# Mutating a nanobody against a TusE/DsrC/DsvC family sulfur relay protein

The target was a bacterial sulfur relay protein of the TusE/DsrC/DsvC family.

Target sequence: MKVGGEDMAYHVRLKDKRYLLTEKDYLVNVEAWDSEIRDWLADRVGVELAQEHLDAIEFIRNTYTKRKTHPNPRVIAANLAKKYGPDKGSLRHFYSLFPKGVQQAFAIAGVPMQGFCF

Starting nanobody, numbered sequentially along the chain: DVQLVESGGGLVQPGGSLRLSCAASGRTSGLKNVGWFRQAPGKEREFIGAINWINGSEYYALSEYGRFTISRDNSKNTLYLQMNSLRPEDTAVYYCAASTSRERITVENANYWGQGTLVTVSS

This is the structural model for those sequences.
């Protein structure tokens, strides 16, 4: 059975709530996202969440909610610089937060990936 | 260096329940995921569900919606599979498997396997 256009899916139970994930470990239902699945996804990709990560994730989710798009790393870093200062606005800093790239941030944020949206 | 021993299999009537156990021993400190698989005659081994050994989260194959629950004891050396509302189609050898990978456990990445315990569901 396909879910959200994906070939395979599985579910995770955290407390008493179930979360449906694609075979590539992306959250299927963006509306089901909460802090429990956020922390689970962060552990899966190997990122320890600090406040800067949480601010980036919130920005990504707000961008998707409002515009149905995903910000690129330069845009995410520029947003962080508004709160943390210009040293935090570089691509170098962005990759220190998400070493394997922006896909880590999108996965943790539980937003649909561009290649998986219909 | 890690041994997994399943127990609790047997004959059960349709609609019944059964609880399987998997005792882990040896150098278990490196295990990241531990879970249950099954293999019916003539079929490939299939994933049922697992526990992330670090954070305790449970995850399940889509096909096992609601009837099976995985849990771990307080000692964290025994994994359980509670199976309810059993059907003849659940007849299989049930295997415990463990992985040192952070990725979800699969047949391909499991490092350790038990010998299996037979579950027969028949009217």
């Amino acid at each position: 059975m396909k879910v959200g256009g994906e070939d395979m899916a599985y579910h995770v139970r955290l407390k008493d709530k179930r979360y449906l994930l694609t075979e590539k470990d992306y959250l299927v239902n963006v509306e089901a996202w909460d802090s429990e699945i956020r922390d689970w996804l962060a552990d899966r990709v190997g990122v320890e969440l600090a406040q800067e990560h949480l601010d980036a994730i919130e920005f990504i989710r707000n961008t998707y909610t409002k515009r149905k798009t995903h910000p690129n790393p330069r845009v995410i870093a520029a947003n962080l610089a508004k709160k943390y200062g210009p040293d935090k606005g570089s691509l170098r800093h962005f990759y220190s937060l998400f070493p394997k790239g922006v896909q880590q941030a999108f996965a943790i944020a539980g937003v649909p990936m561009q290649g998986f949206c219909f | 260096d890690v041994q997994l021993v399943e127990s609790g299999g047997g004959l059960v009537q349709p609609g019944g329940s059964l609880r399987l156990s998997c005792a882990a021993s040896g150098r278990t400190s490196g295990l990241k995921n531990v879970g249950w698989f099954r293999q019916a005659p003539g079929k490939e081994r299939e994933f049922i569900g697992a526990i992330n050994w670090i954070n305790g989260s449970e995850y399940y194959a889509l096909s096992e919606y609601g009837r099976f629950t995985i849990s771990r004891d307080n000692s964290k050396n025994t994994l359980y599979l509670q199976m309810n509302s059993l059907r003849p189609e659940d007849t299989a050898v049930y295997y415990c498997a463990a992985s040192t990978s952070r990725e979800r456990i699969t047949v391909e990445n499991a490092n350790y396997w038990g010998q299996g315990t037979l579950v027969t569901v028949s009217s």

Every structure and outcome described here was predicted by computation, and none was measured in an experiment.

## Round 1: N52->D

Binder N52, in CDR2, only grazed D43 on a target helix. Replacing it with aspartate was predicted to stabilize the complex, and the mutant became the current lead.

D52 formed a salt bridge with target R44, which probably outweighed the cost of lying near the like charge of D43. In CDR3, binder R102 gained a salt bridge to D43 and settled against R44, while binder E103 lost both its bridge to R44 and its unfavorable approach to target D25.

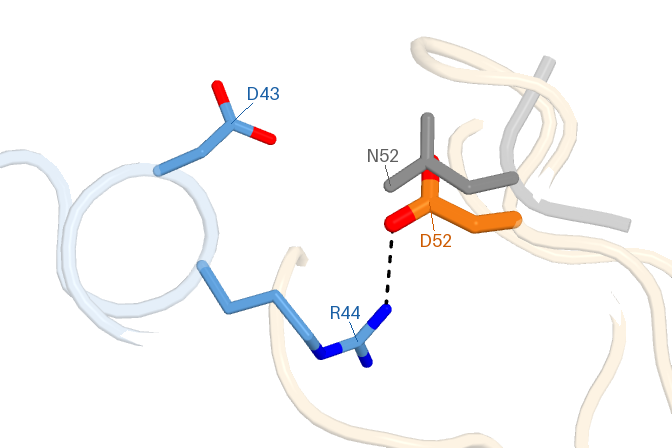
N52->D beside target D43 and R44, with the old side chain gray, the new one orange and target residues blue. Only one of the repeated predictions is pictured each time, with dashes for its possible hydrogen bonds; the description keeps to bonds found in a majority of the models.

## Round 2: Y59->D

Binder Y59, in CDR2, rested against Y10 and V12 on a target strand. Its mutation to aspartate was predicted to destabilize the complex severely and was discarded.

The mutant could not be placed reliably on the target. A short, charged side chain was probably a poor substitute for an aromatic ring on this largely nonpolar surface.

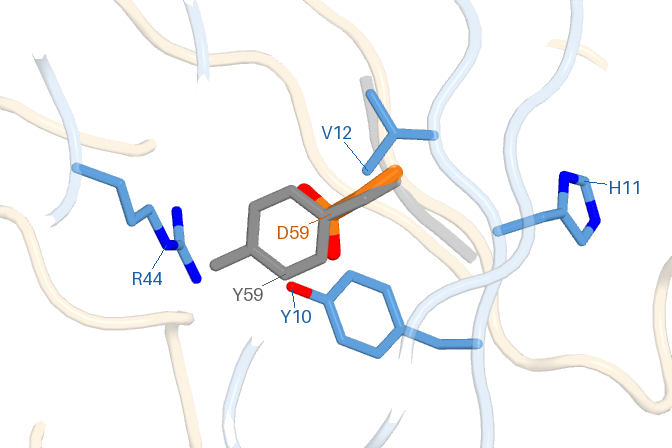
Y59->D with target Y10, H11, V12 and R44.

## Round 3: D52->N and N55->M

This pair in CDR2 returned D52, the partner of target R44, to asparagine and put methionine in place of N55, which hydrogen-bonded to target D43. It was expected to hurt, so the current lead was retained.

No dependable binding geometry emerged. Undoing the first round's gain could have been enough to explain the loss, leaving the effect of methionine unknown.

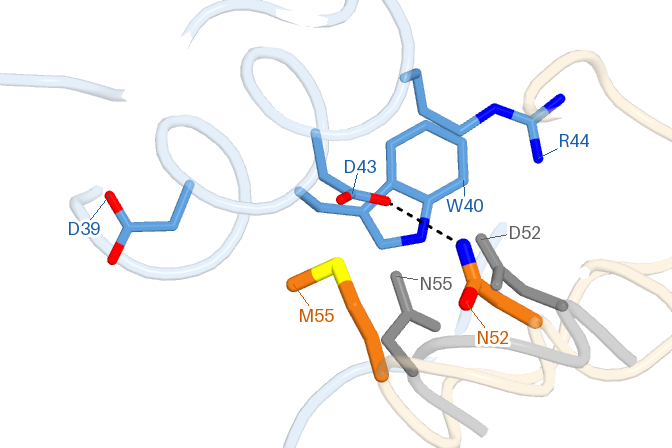
D52->N and N55->M with target D39, W40, D43 and R44.

## Round 4: N55->L and E58->M

Leucine replaced binder N55, the hydrogen-bond partner of target D43. Methionine replaced E58, also in CDR2, which held target R13 through a salt bridge and a hydrogen bond between backbones. Together they were predicted to destabilize the complex greatly, and neither was kept.

The binder's position became uncertain. Both mutations removed a polar group facing a charged target residue, a plausible cause, although their shares could not be separated.

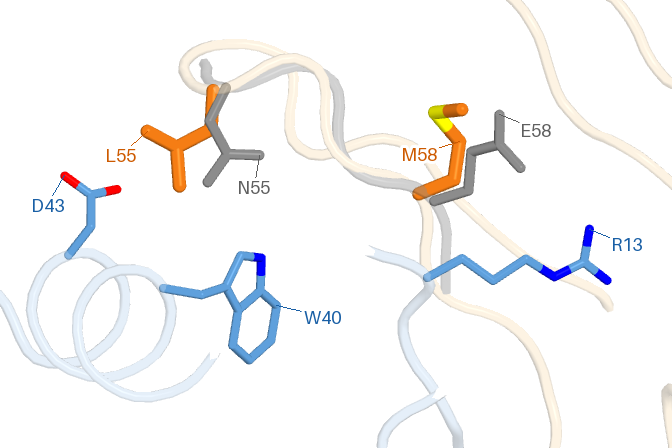
N55->L and E58->M with target R13, W40 and D43.

## Round 5: R102->H

Binder R102, in CDR3, formed a salt bridge with target D43. It also lay against target R44, despite their like charges, and made a backbone hydrogen bond to it. Histidine here was expected to hurt, and the current lead stood.

H102 made only glancing contact with R44, and neighboring binder E103 lost its backbone hydrogen bond to that residue. The shorter, mostly neutral histidine apparently held the loop against the helix less well.

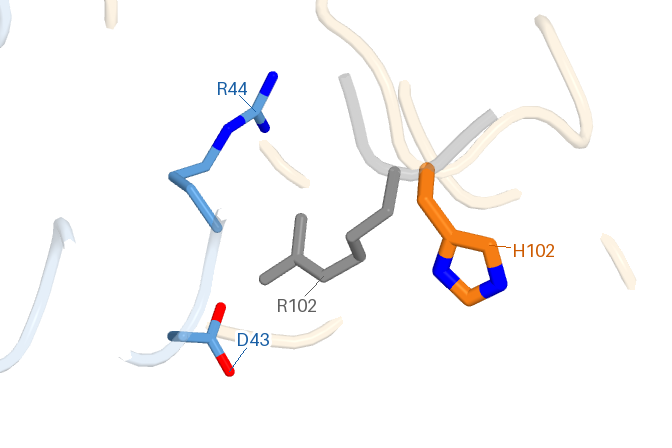
R102->H with target D43 and R44.

## Round 6: S57->R

The small CDR2 residue S57 hydrogen-bonded to target W40. Arginine in its place was predicted to destabilize the complex sharply and was dropped.

There was no trustworthy structure from which to read new contacts. A long, charged side chain may have been hard to accommodate beside the tryptophan ring.

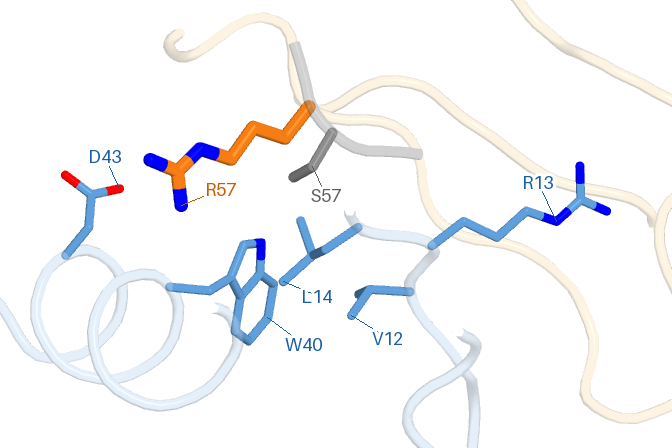
S57->R with target V12, R13, L14, W40 and D43.

## Round 7: S57->F and R104->P

Phenylalanine replaced binder S57 beside target W40, and proline replaced R104 in CDR3. That arginine had lain against target Y10 and E23, engaging E23 through a salt bridge and a hydrogen bond to its backbone. The combination was expected to hurt badly and was not carried forward.

The prediction did not settle on a binding mode. Phenylalanine may have crowded W40, or proline may have cost the arginine's contacts and distorted the loop.

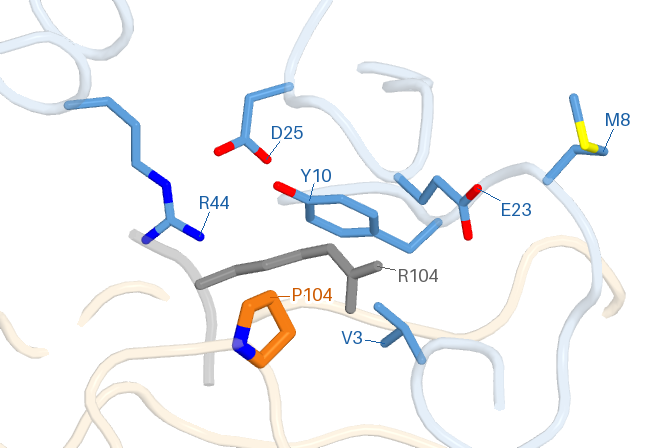
R104->P with target residues including Y10, E23 and D25.

## Round 8: Y59->A

Alanine removed the ring with which binder Y59 covered target Y10 and V12. A large destabilization was predicted, and the current lead kept its tyrosine.

Again the binder had no reliable placement. Because alanine adds no charge, this result suggested that losing the ring was enough to explain the earlier result with aspartate.

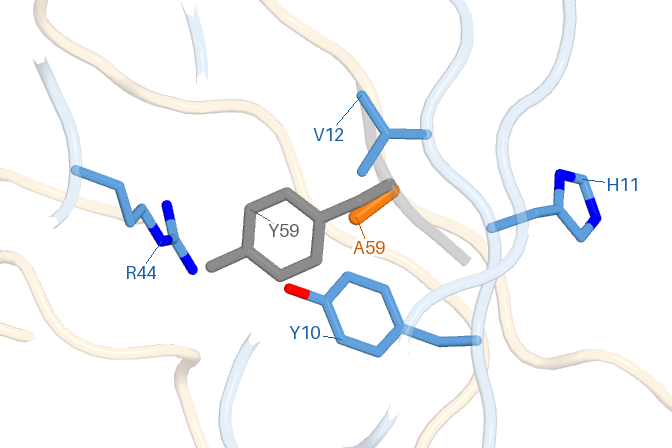
Y59->A with target Y10, H11, V12 and R44.

## Round 9: N55->Y and S57->L

Binder N55 and S57, hydrogen-bonded to target D43 and W40 respectively, gave way to the larger tyrosine and leucine. This pair was expected to hurt greatly and was set aside.

The modelled arrangement was too uncertain to interpret. Added bulk or lost hydrogen bonds at either position could have been responsible.

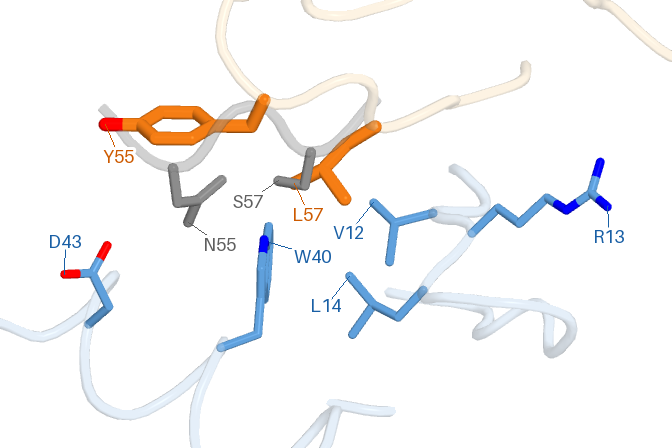
N55->Y and S57->L with target residues including L14, W40 and D43.

## Round 10: N33->E and S57->K

Glutamate replaced N33, a CDR1 residue that just brushed target R44, while lysine replaced binder S57, the partner of target W40. The mutations were predicted to destabilize the complex, leaving the current lead in place.

E33 formed a salt bridge with R44, K57 lay against W40, and binder A61 and E64 gained backbone hydrogen bonds to target H11 and R18. However, binder E58 lost its hold on target R13, and binder Y59 lost contact with target V12. The damage along the strand probably outweighed the gains, though neither mutation could be blamed individually.

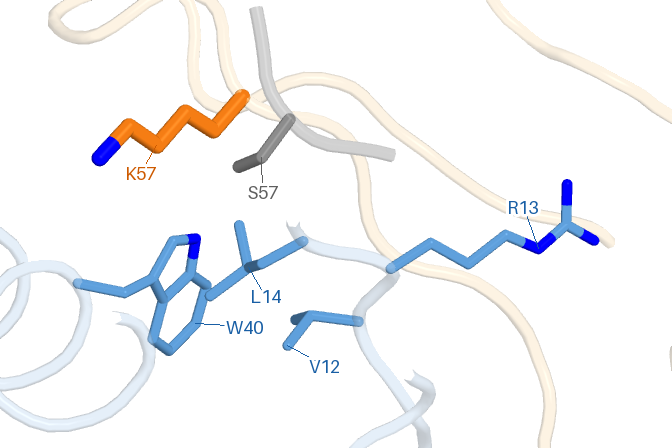
S57->K with target V12, R13, L14 and W40.

## Round 11: E103->R

Binder E103, in CDR3, contacted target R44 through a backbone hydrogen bond, with no salt bridge to the target. Reversing its charge with arginine was expected to help, and this design became the current lead.

R103 formed a salt bridge with target D25. Glutamate had approached that same acidic residue in the starting design, so a positive side chain probably suited the neighborhood better.

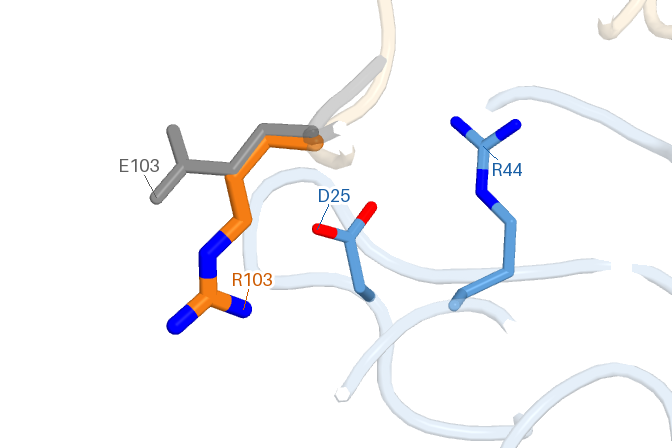
E103->R with target D25 and R44.

## Round 12: N33->D and S57->V

In the current lead, binder N33 hydrogen-bonded to target R44 and binder S57 to target W40. Changing them to aspartate and valine was predicted to stabilize the complex, and both mutations were carried forward.

D33 joined D52 in salt-bridging R44, while V57 nestled against target L14 and W40. Framework residues L62 and Y65 gained packing contacts, although binder R102 lost its bridge to target D43 and binder R104 its hydrogen bond to target E23. The benefit could have come from the added charge pairing, the compact nonpolar side chain, or both.

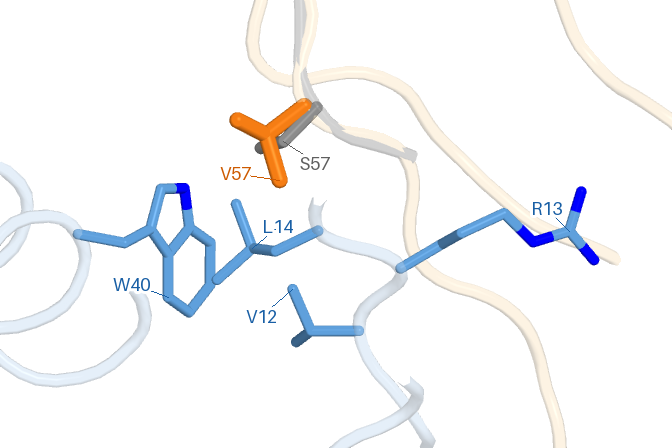
S57->V with target V12, R13, L14 and W40.

## Round 13: D52->L

Binder D52 paired with target R44 but still lay near the like charge of target D43. Leucine, similar in shape but uncharged, was expected to hurt severely and was rejected.

L52 only skimmed target W40, D43 and R44, and binder R103 lost its bridge to target D25. As the comparison with asparagine had suggested, attraction to R44 seemed worth more than relief from D43.

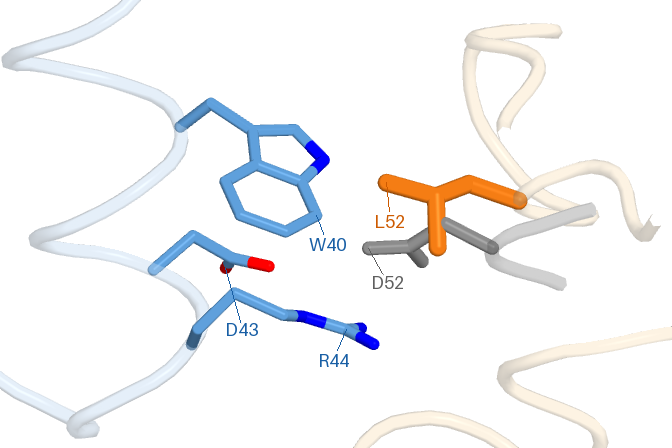
D52->L with target W40, D43 and R44.

## Round 14: Y59->D

Aspartate again replaced binder Y59, which still rested on target Y10 and V12 in the current lead. The mutation was predicted to destabilize the complex heavily, and tyrosine stayed.

As before, no credible binding geometry resulted. The interactions gained elsewhere apparently could not compensate for the missing ring.

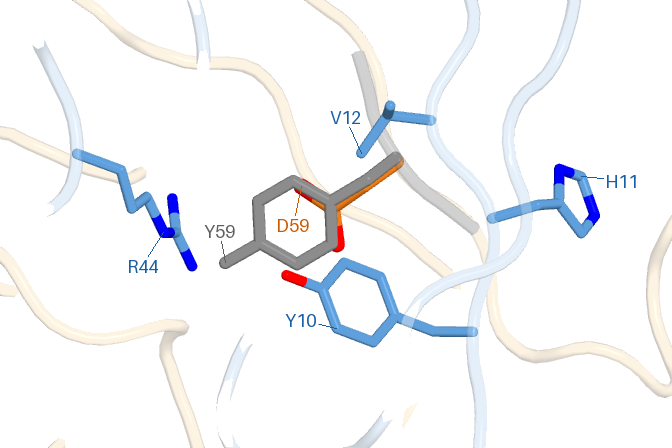
Y59->D with target Y10, H11, V12 and R44.

## Round 15: N55->R and E58->D

Arginine replaced binder N55, which hydrogen-bonded to target D43, and aspartate shortened binder E58, which held target R13 by backbone and side chain. The pair was expected to help and gave the new current lead.

R55 formed a salt bridge with D43. D58 preserved the backbone hydrogen bond and salt bridge with R13 and also packed against it. In the framework, L62 gained a backbone hydrogen bond with target A9 but left target M8, and Y65 lost its packing. Unlike the nonpolar pair in round 4, these residues complemented the charges they faced, which probably explained the gain, although neither was tested alone.

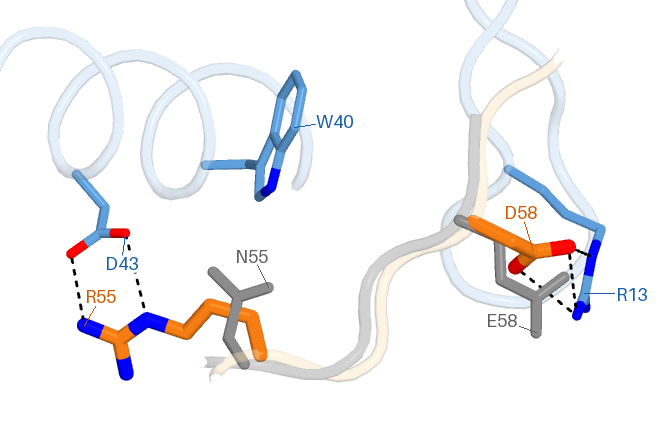
N55->R and E58->D with target R13, W40 and D43.

## Round 16: V57->I and D58->S

Binder V57, against target L14 and W40, was enlarged to isoleucine, and binder D58, the partner of target R13, became serine. Destabilization was predicted, so the current lead was unchanged.

I57 touched the same residues as valine. S58 kept the backbone hydrogen bond with R13 but lost the salt bridge and packing. Serine was therefore the likelier cause, though a cost from isoleucine could not be excluded.

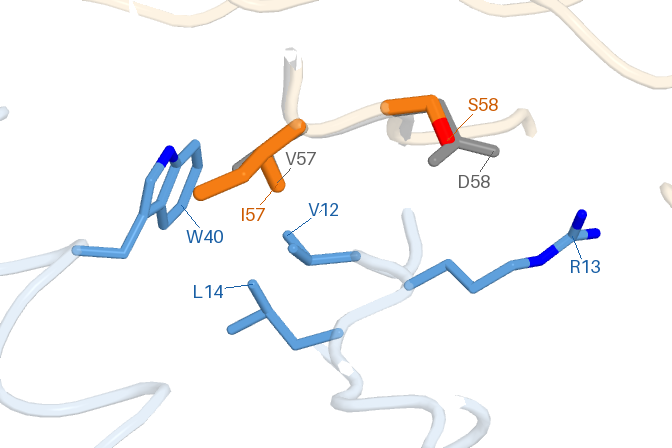
V57->I and D58->S with target V12, R13, L14 and W40.

## Round 17: V57->W

Tryptophan replaced binder V57 at its contact with target L14 and W40. This mutation was expected to hurt greatly and was not adopted.

W57 still touched both residues and also reached target D43, but binder D52 lost a hydrogen bond to W40, and binder R103 lost a backbone hydrogen bond to target R44. The large ring probably made room for itself at the expense of the surrounding interface.

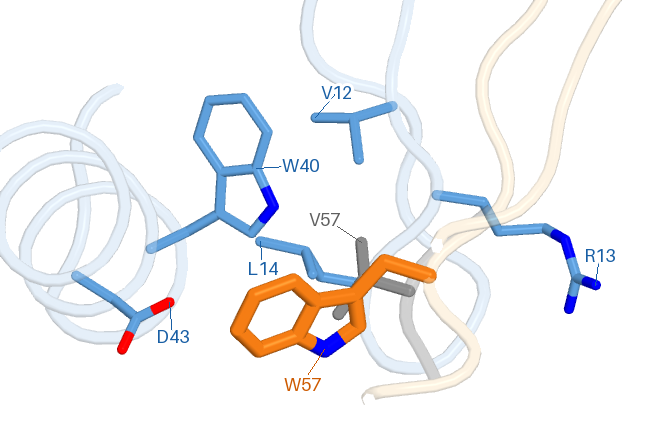
V57->W with target V12, R13, L14, W40 and D43.

## The final design and what the target favored

The best design was the one from round 15, carrying N33->D, N52->D, N55->R, S57->V, E58->D and E103->R. Its interface was modelled with confidence, and its complex was predicted to be far more stable than the starting one.

Final sequence: DVQLVESGGGLVQPGGSLRLSCAASGRTSGLKDVGWFRQAPGKEREFIGAIDWIRGVDYYALSEYGRFTISRDNSKNTLYLQMNSLRPEDTAVYYCAASTSRRRITVENANYWGQGTLVTVSS

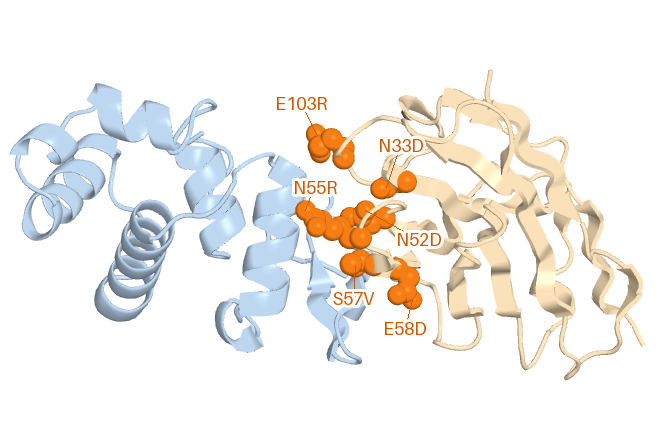
The final complex, with the target pale blue, the binder pale orange and the side chains that differ from the start as orange spheres.

Along the target segment from A9 to R13, the predictions favored backbone pairing reinforced by side chains. Binder D58, Y60 and L62 paired with target R13, H11 and A9, respectively. An acid was preferred at binder position 58, and tyrosine at 59 covered target Y10 and V12. Nearby, target L14 and W40 accommodated a compact valine at binder position 57.

At the target helix, the predictions favored complementary charges: aspartates at binder positions 33 and 52 for target R44, and arginine at 55 for target D43. In CDR3, arginine was preferred to histidine at 102 and to glutamate at 103, while R104 rested on target Y10. The bridge from R103 to target D25 was absent from the final model, so that explanation remained tentative. The residues adopted at 33, 55, 57 and 58 arrived in pairs, making their individual value less certain than that of D52.

The changes to avoid, according to the predictions, were removing the ring of binder Y59, giving up the acid at 52 or 58, and placing a long or bulky side chain at 57.